The target is a bacterial DUF4926 domain-containing protein: MKYSLLEVVKLQQDLPDFNLQQGDIGAIVEVYSNPYEAYEVEFCDTKGKTISLLTLKPEQLMPFLDT

The starting antibody Fv, with heavy (H:) and light (L:) chains each numbered sequentially, is: VH: EVQLVESGGGLVQPGRSLRLSCAASGFDIRRVSMHWVRQAPGKGLEWVSGIFVIRGSIGYADSVKGRFIISRDNAKNSLHLQMNSLRVEDTALYYCAKSPDLLAAILGLSSLYALDVWGQGTTVTVSS VL: QSVLTQPPSVSGAPGQRVTISCTGSSSFNIEDDYVHWYQQLPGTAPKLLIYDDSKRRSGVPDRFSGSKSGTSASLAITGLQAEDEADYYCQSFDDSLNAWVFGGGTRLTVL

Predicted starting complex, target first:
């Protein structure tokens, strides 16, 4: 698995249907391996309120630090 | 072991410049919002400037806009305040402060807008 | 002066309950924004007590509590002790100005 539970990540692409853009910050709250590697990611707005909880593939994410 | 240590304060004449530094230890400065808060002698707390962890947005109090420049040095894990065109009313104890860690805030265990750790401050005196 | 209004001083005897108010203004009300509270002992840096209106920071005694109703927030201290003598500040964030805002502070005297 590329990312761990409770890891902080950045979105690697825009997701306009969910009002999210590249560089938006979230945390891994669930890890899935079946049928494929995927992550439940909780995104927050600038006030720290949860704005989206999405299932994303590893290629849609990047580490928060150390690109 | 989380610690913030301010430096660079001193006595300067009006119109001159100073650069404040805040050395951070025990955490990564990139994972939190960082702030300068000042307190004039016998007065209350006044927020001066901050770098917010989300997208690195920067804010300034109206009283310092155009004169003060906040920055951070990720390699040195430090926060800085370049204070130009100093005025007598800038005389204060300048604190460095940080928000809680970004993960804790995302999980609802803390707040990105609270200031949970403060340094001891560095004194700036602007006088003729 | 301050966007957030606090009484300049409050007092109480040991063991009593005191409250400190924090009220927004016409330009910034706090109804939809979180309020945080700080204690500043004489000669020391501020210390976060309460965040997000009512949540106690780890290690803060439960005799400190926060609440918010409408446009006013309140810090309550029960079982007042001599070491509670300090200055107390409320703080919020003004999204329209992208600015952290502090109340003017309240000096608590323990009689």
């Amino acid at each position: 698995m590329k990312y761990s539970l409770l890891e902080v990540v950045k979105l690697q692409q825009d997701l306009p249907d969910f009002n999210l853009q590249q560089g938006d910050i979230g945390a891994i709250v669930e890890v899935y391996s079946n049928p494929y590697e995927a992550y439940e990611v909780e995104f927050c707005d600038t006030k720290g309120k949860t704005i989206s909880l999405l299932t994303l593939k590893p290629e849609q994410l990047m580490p928060f630090l150390d690109t | 072991e989380v610690q913030l240590v301010e430096s660079g304060g001193g006595l300067v004449q009006p119109g001159r410049s100073l650069r404040l530094s805040c050395a951070a230890s025990g955490f990564d400065i990139r994972r939190v919002s960082m702030h300068w808060v000042r307190q004039a002698p016998g007065k209350g707390l006044e927020w001066v400037s901050g770098i917010f962890v989300i997208r690195g947005s920067i804010g300034y109090a109206d009283s310092v806009k155009g004169r003060f420049i906040i920055s951070r040095d990720n390699a040195k894990n430090s926060l800085h305040l370049q204070m130009n065109s100093l005025r007598v009313e800038d005389t204060a104890l300048y604190y460095c402060a940080k928000s809680p860690d970004l993960l804790a805030a995302i999980l609802g265990l803390s707040s990105l807008y609270a200031l949970d750790v403060w340094g001891q401050g560095t004194t700036v005196t602007v006088s003729s | 002066q301050s966007v957030l209004t606090q009484p300049p001083s409050v007092s109480g005897a040991p063991g009593q309950r005191v409250t400190i108010s924090c009220t927004g203004s016409s330009s910034f009300n706090i109804e939809d924004d979180y309020v945080h509270w700080y204690q500043q002992l004489p000669g020391t840096a501020p210390k976060l007590l309460i965040y997000d209106d009512s949540k106690r920071r780890s290690g803060v005694p439960d005799r400190f509590s926060g609440s918010k109703s409408g446009t006013s927030a309140s810090l309550a201290i029960t079982g007042l002790q001599a070491e509670d003598e300090a200055d107390y500040y409320c703080q919020s964030f003004d999204d329209s100005l992208n600015a952290w805002v502090f109340g003017g502070g309240t000096r608590l005297t323990v009689l």

Every structure and outcome here is a computational prediction, and none comes from a binding experiment.

Problem: What does L:D33N do in CDR-L1?

Solution: The modelled interface holds about steady, and the starting design remains the parent sequence. Neutral asparagine gives up the salt bridge to target K47 and only grazes it, suggesting that this charge pair contributes little.

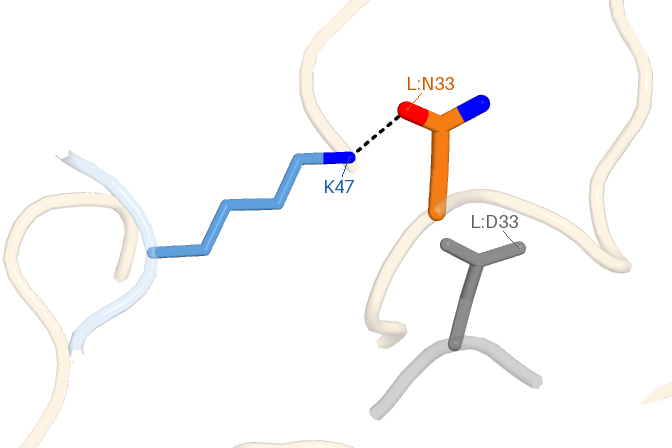
L:D33N beside target K47, with the old side chain gray, the new one orange and the target blue. Dashes in these pictures mark polar contacts in a single prediction; the text follows the consensus of the predictions, so the two can differ.

Problem: How does H:L103Y + H:L112S fare in CDR-H3?

Solution: The modelled interface deteriorates sharply. H:L103 sits against target L6 and V8 in the parent sequence, while H:L112 skims target T46. The variant has no reliable pose; tyrosine may be too bulky, but neither mutation is tested alone.

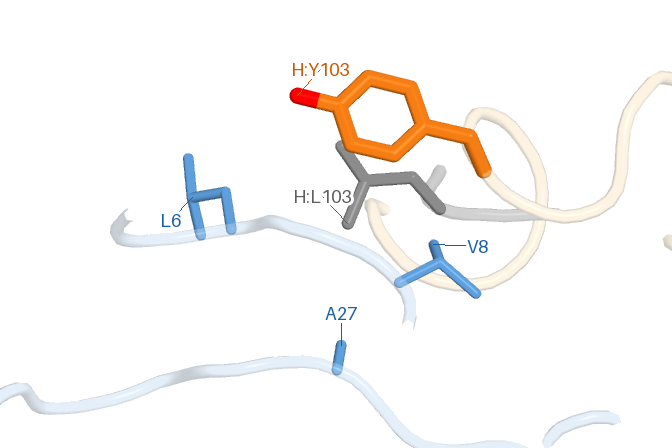
H:L103Y with target L6, V8 and A27.

Problem: What about H:F52Y + H:R55K + H:L102W + H:Y113W?

Solution: This variant cannot be confidently placed, and its modelled interface deteriorates greatly. Originally, H:R55 pairs with target D24, H:L102 nestles against target V8, I25 and F64, and H:Y113 hydrogen-bonds to the target T46 backbone. The tryptophans could crowd their sites.

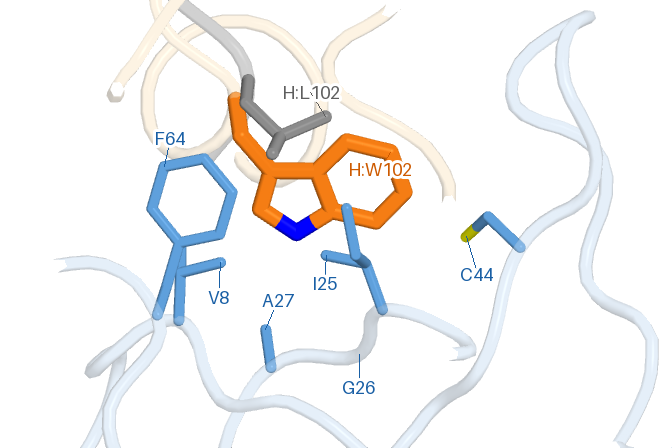
H:L102W among target residues including V8, I25 and F64.

Problem: What happens with a polar pair, H:L102Q + H:L103R?

Solution: The modelled interface deteriorates severely, leaving no dependable pose. The leucines cover target L6, V8, I25 and F64, a greasy surface that probably cannot repay the cost of stripping water from glutamine and arginine.

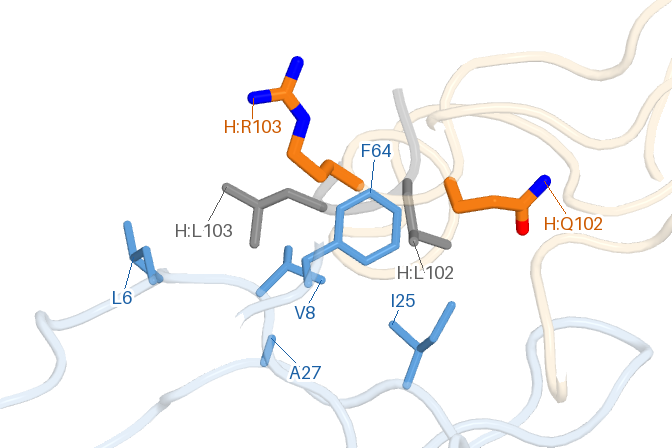
H:L102Q + H:L103R with target L6, V8, I25 and F64.

Problem: Where does H:I54F + H:L107V + H:L112I + H:Y113R lead?

Solution: The modelled interface deteriorates, and the pose is uncertain. In the parent sequence, H:I54 meets target I25 and H:Y113 lies against target T46 and K47. Arginine might repel that lysine, though any of these mutations could contribute.

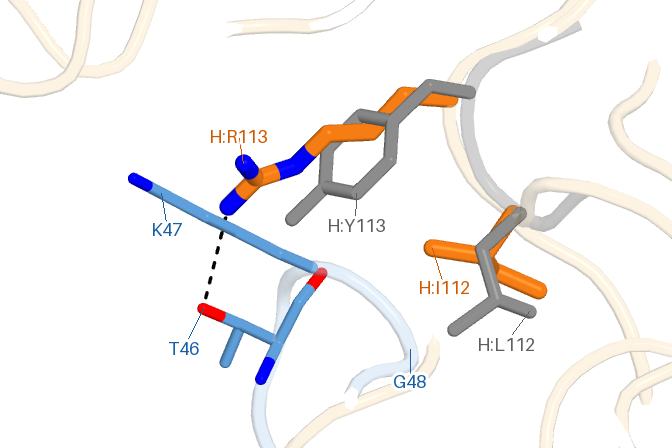
H:Y113R + H:L112I near target T46, K47 and G48.

Problem: What comes of H:D28I + H:R30E + H:F52Y + H:I106Q?

Solution: The modelled interface deteriorates badly, with no trustworthy placement. Beforehand, H:R30 rests on target L65, and H:I106 on target G26, A27 and C44. Burying polar glutamine there is one plausible cost among several.

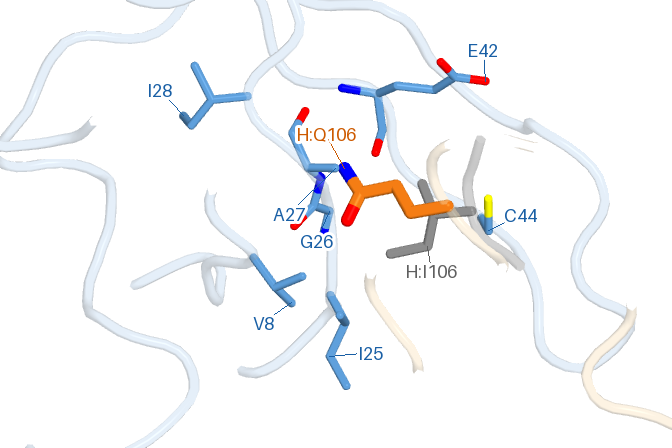
H:I106Q laid onto the parent sequence's pose, near target G26, A27 and C44.

Problem: How does H:I54L + H:A105V compare?

Solution: The modelled interface improves, making this variant the parent sequence. In CDR-H2, H:L54 contacts target T46 where isoleucine met target I25, and unchanged H:I106 gains packing with target E42. H:V105, like alanine, only brushes target G48. Repacking may explain the gain, which belongs to the pair.

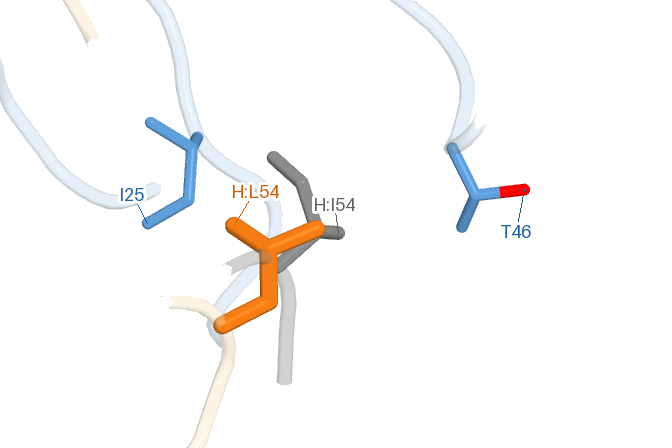
H:I54L with target I25 and T46.

Problem: What follows from H:L103A + H:Y113D?

Solution: The modelled interface deteriorates steeply, and no convincing pose emerges. Alanine likely falls short of target L6 and V8, while aspartate lacks the ring that tyrosine lays against target T46.

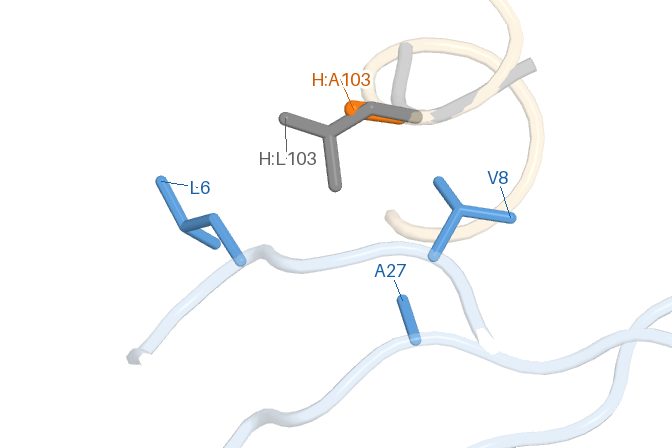
H:L103A with target L6, V8 and A27.

Problem: What does H:L112P do to CDR-H3?

Solution: With proline, the modelled interface improves, and the mutation is kept. Packing at this position moves from target T46 to K47. Proline also restricts the backbone, which may steady the loop in a suitable shape.

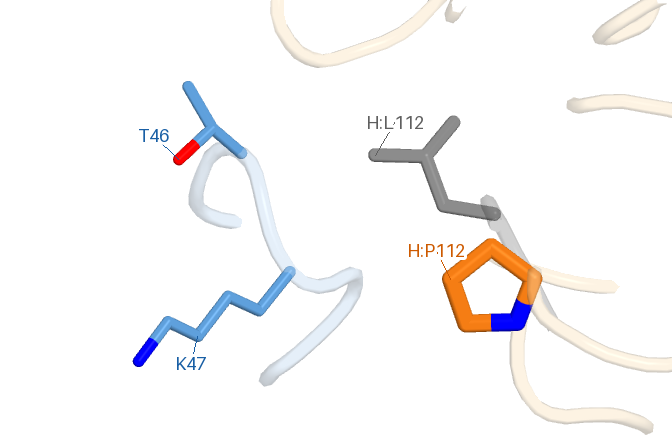
H:L112P beside target T46 and K47.

Problem: What about H:A104L in the same loop?

Solution: The modelled interface is essentially unchanged, so the parent sequence stays. Neither side chain keeps a lasting contact with the target, so the added bulk presumably has nothing to grip.

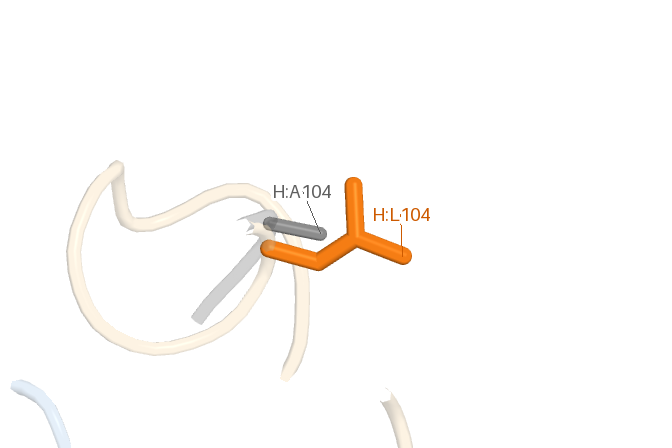
H:A104L, with no target residue near enough to draw.

Problem: How does H:R30H + H:L103I fare?

Solution: The modelled interface deteriorates greatly, and the contacts do not explain why. H:H30 keeps target L65 and adds target F64, while H:I103 still meets target L6 and V8. Conserving contacts evidently does not guarantee the same outcome.

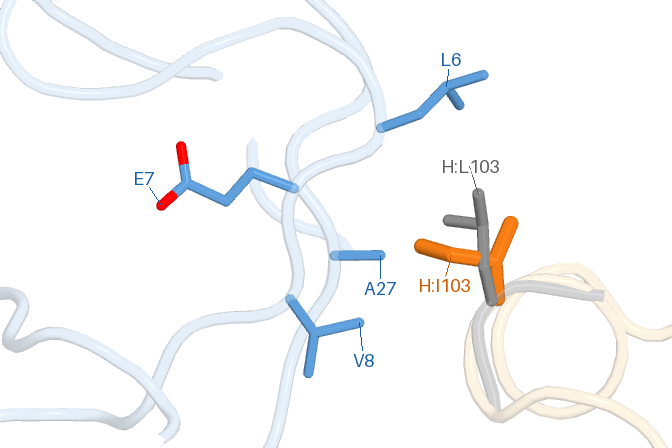
H:L103I with target L6, E7, V8 and A27.

Problem: What results from H:V53L + H:L102I + L:D53N + L:W100L?

Solution: The modelled interface improves, and all four mutations carry forward. H:I102 contacts target V8 and F64, where leucine contacted target I25 and F64. Unchanged H:R55 gains a salt bridge with target D24 and a hydrogen bond to the target N19 backbone, although H:I106 loses target V8. H:L53 only skims the target and the light-chain positions make no steady contact, so any contribution from them is probably indirect.

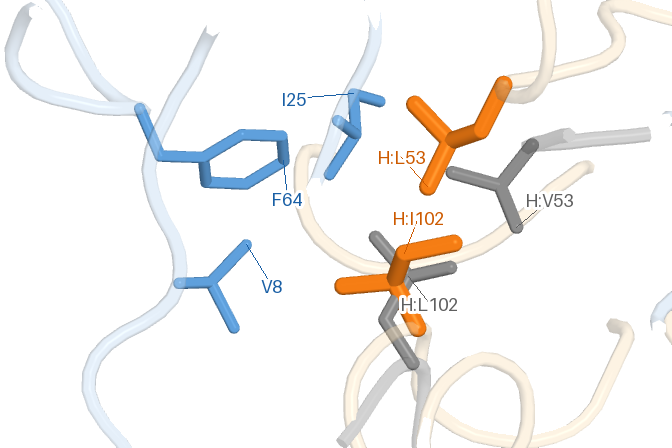
H:L102I + H:V53L with target V8, I25 and F64.

Problem: What does H:L54T change in CDR-H2?

Solution: With threonine, the modelled interface deteriorates. Leucine spans target C44 and T46, whereas the shorter, more polar replacement keeps only T46. The lost nonpolar packing is the likely cost.

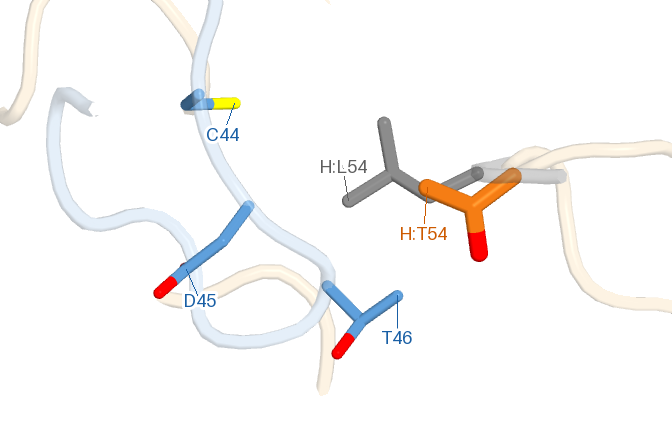
H:L54T beside target C44, D45 and T46.

Problem: Where does H:L53D + H:L103S lead?

Solution: The modelled interface deteriorates drastically, without a reliable pose. Small, polar serine seems poorly suited to covering target L6 and V8 as H:L103 does. Aspartate also puts charge where H:L53 brushes the target's hydrophobic I25 and F64.

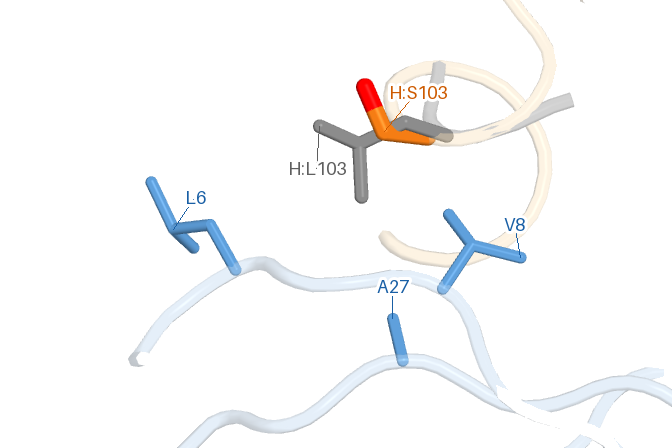
H:L103S with target L6, V8 and A27.

Problem: What happens with H:S33N + H:S111K?

Solution: The modelled interface improves, and both mutations join the parent sequence. Where H:S111 merely grazes target K47, the longer H:K111 hydrogen-bonds to the target G48 backbone. That bond is a plausible cause, although H:N33, which has no steady target contact, could help indirectly.

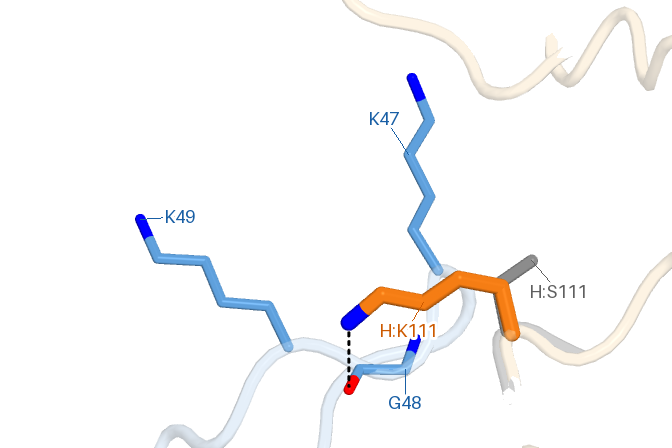
H:S111K near target K47, G48 and K49.

Problem: How does L:D33N behave in this parent sequence?

Solution: Again the modelled interface stays about level, and aspartate is retained. The salt bridge to target K47 disappears, as does packing of H:P112 with target G48 and H:Y113 with target T46, at no evident cost.

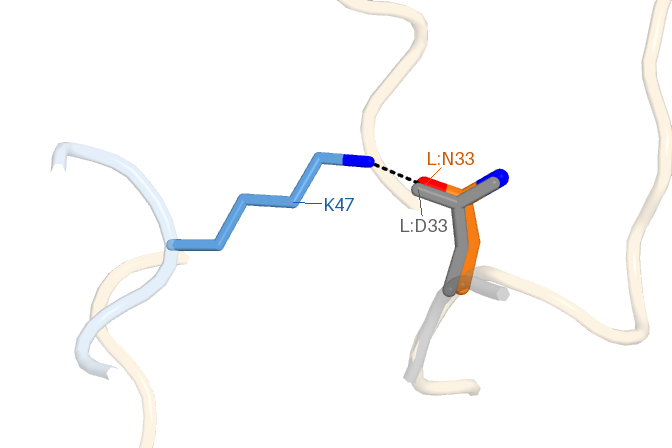
L:D33N beside target K47.

Problem: What comes of H:D28Y + H:L53I?

Solution: The modelled interface deteriorates sharply. H:D28 only brushes target L65, and tyrosine makes no steady contact; H:I53 skims target I25 just as leucine does. The damage may be indirect: H:L54 loses target T46, and H:R55 loses target Q21 and its bond to target N19, although H:I102 gains target I25.

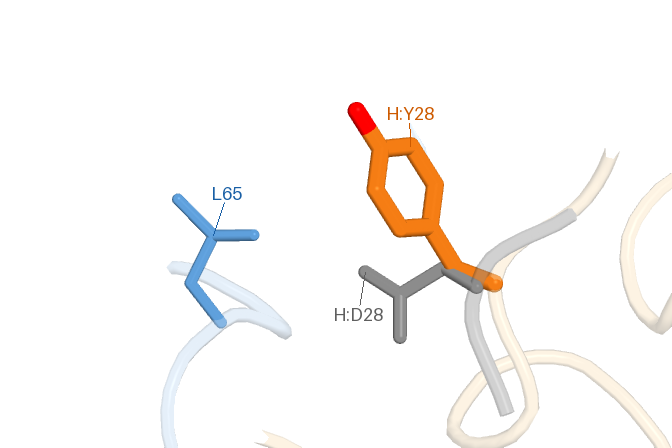
H:D28Y near target L65.

The best design carries H:S33N + H:V53L + H:I54L + H:L102I + H:A105V + H:S111K + H:L112P + L:D53N + L:W100L, and its confidently modelled interface improves greatly on the start. Its sequence is: VH: EVQLVESGGGLVQPGRSLRLSCAASGFDIRRVNMHWVRQAPGKGLEWVSGIFLLRGSIGYADSVKGRFIISRDNAKNSLHLQMNSLRVEDTALYYCAKSPDILAVILGLSKPYALDVWGQGTTVTVSS VL: QSVLTQPPSVSGAPGQRVTISCTGSSSFNIEDDYVHWYQQLPGTAPKLLIYDNSKRRSGVPDRFSGSKSGTSASLAITGLQAEDEADYYCQSFDDSLNALVFGGGTRLTVL

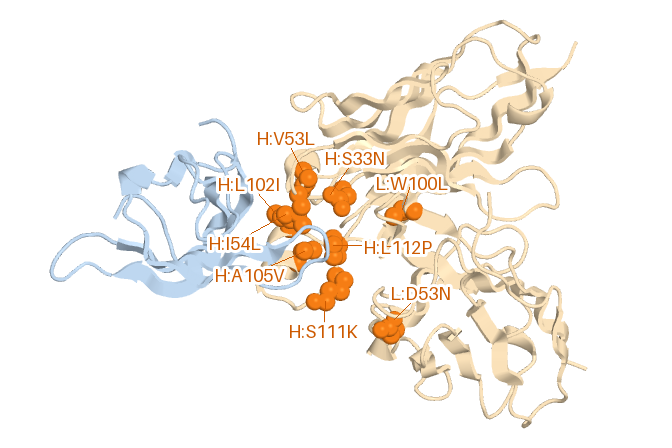
The final complex, with the target pale blue, the binder pale orange and mutated side chains as orange spheres.

Against this target, the predictions favor an aliphatic core: H:I102 on target V8, H:L103 on target L6 and V8, H:I106 across target I25, G26, A27, E42 and C44, and H:L54 on target C44 and T46. Every variant replacing H:L103 fares far worse, even with isoleucine, though each also carries another mutation.

Around that core, they favor long side chains that reach the target's backbone: H:R55 to N19, H:K111 to G48 and H:Y113 to T46. H:R55 also pairs with target D24, and proline suits H:112 beside target K47 and G48. Both L:D33 and L:D95 form salt bridges with target K47, although the former appears dispensable.

The predictions argue against threonine at H:54 and, from combined mutations only, against polar residues in the CDR-H3 core, large aromatics at H:102 or H:103, and replacing H:Y113. Even peripheral positions such as H:28 and H:53 deserve care, since changing them together can disturb the residues that carry the interface.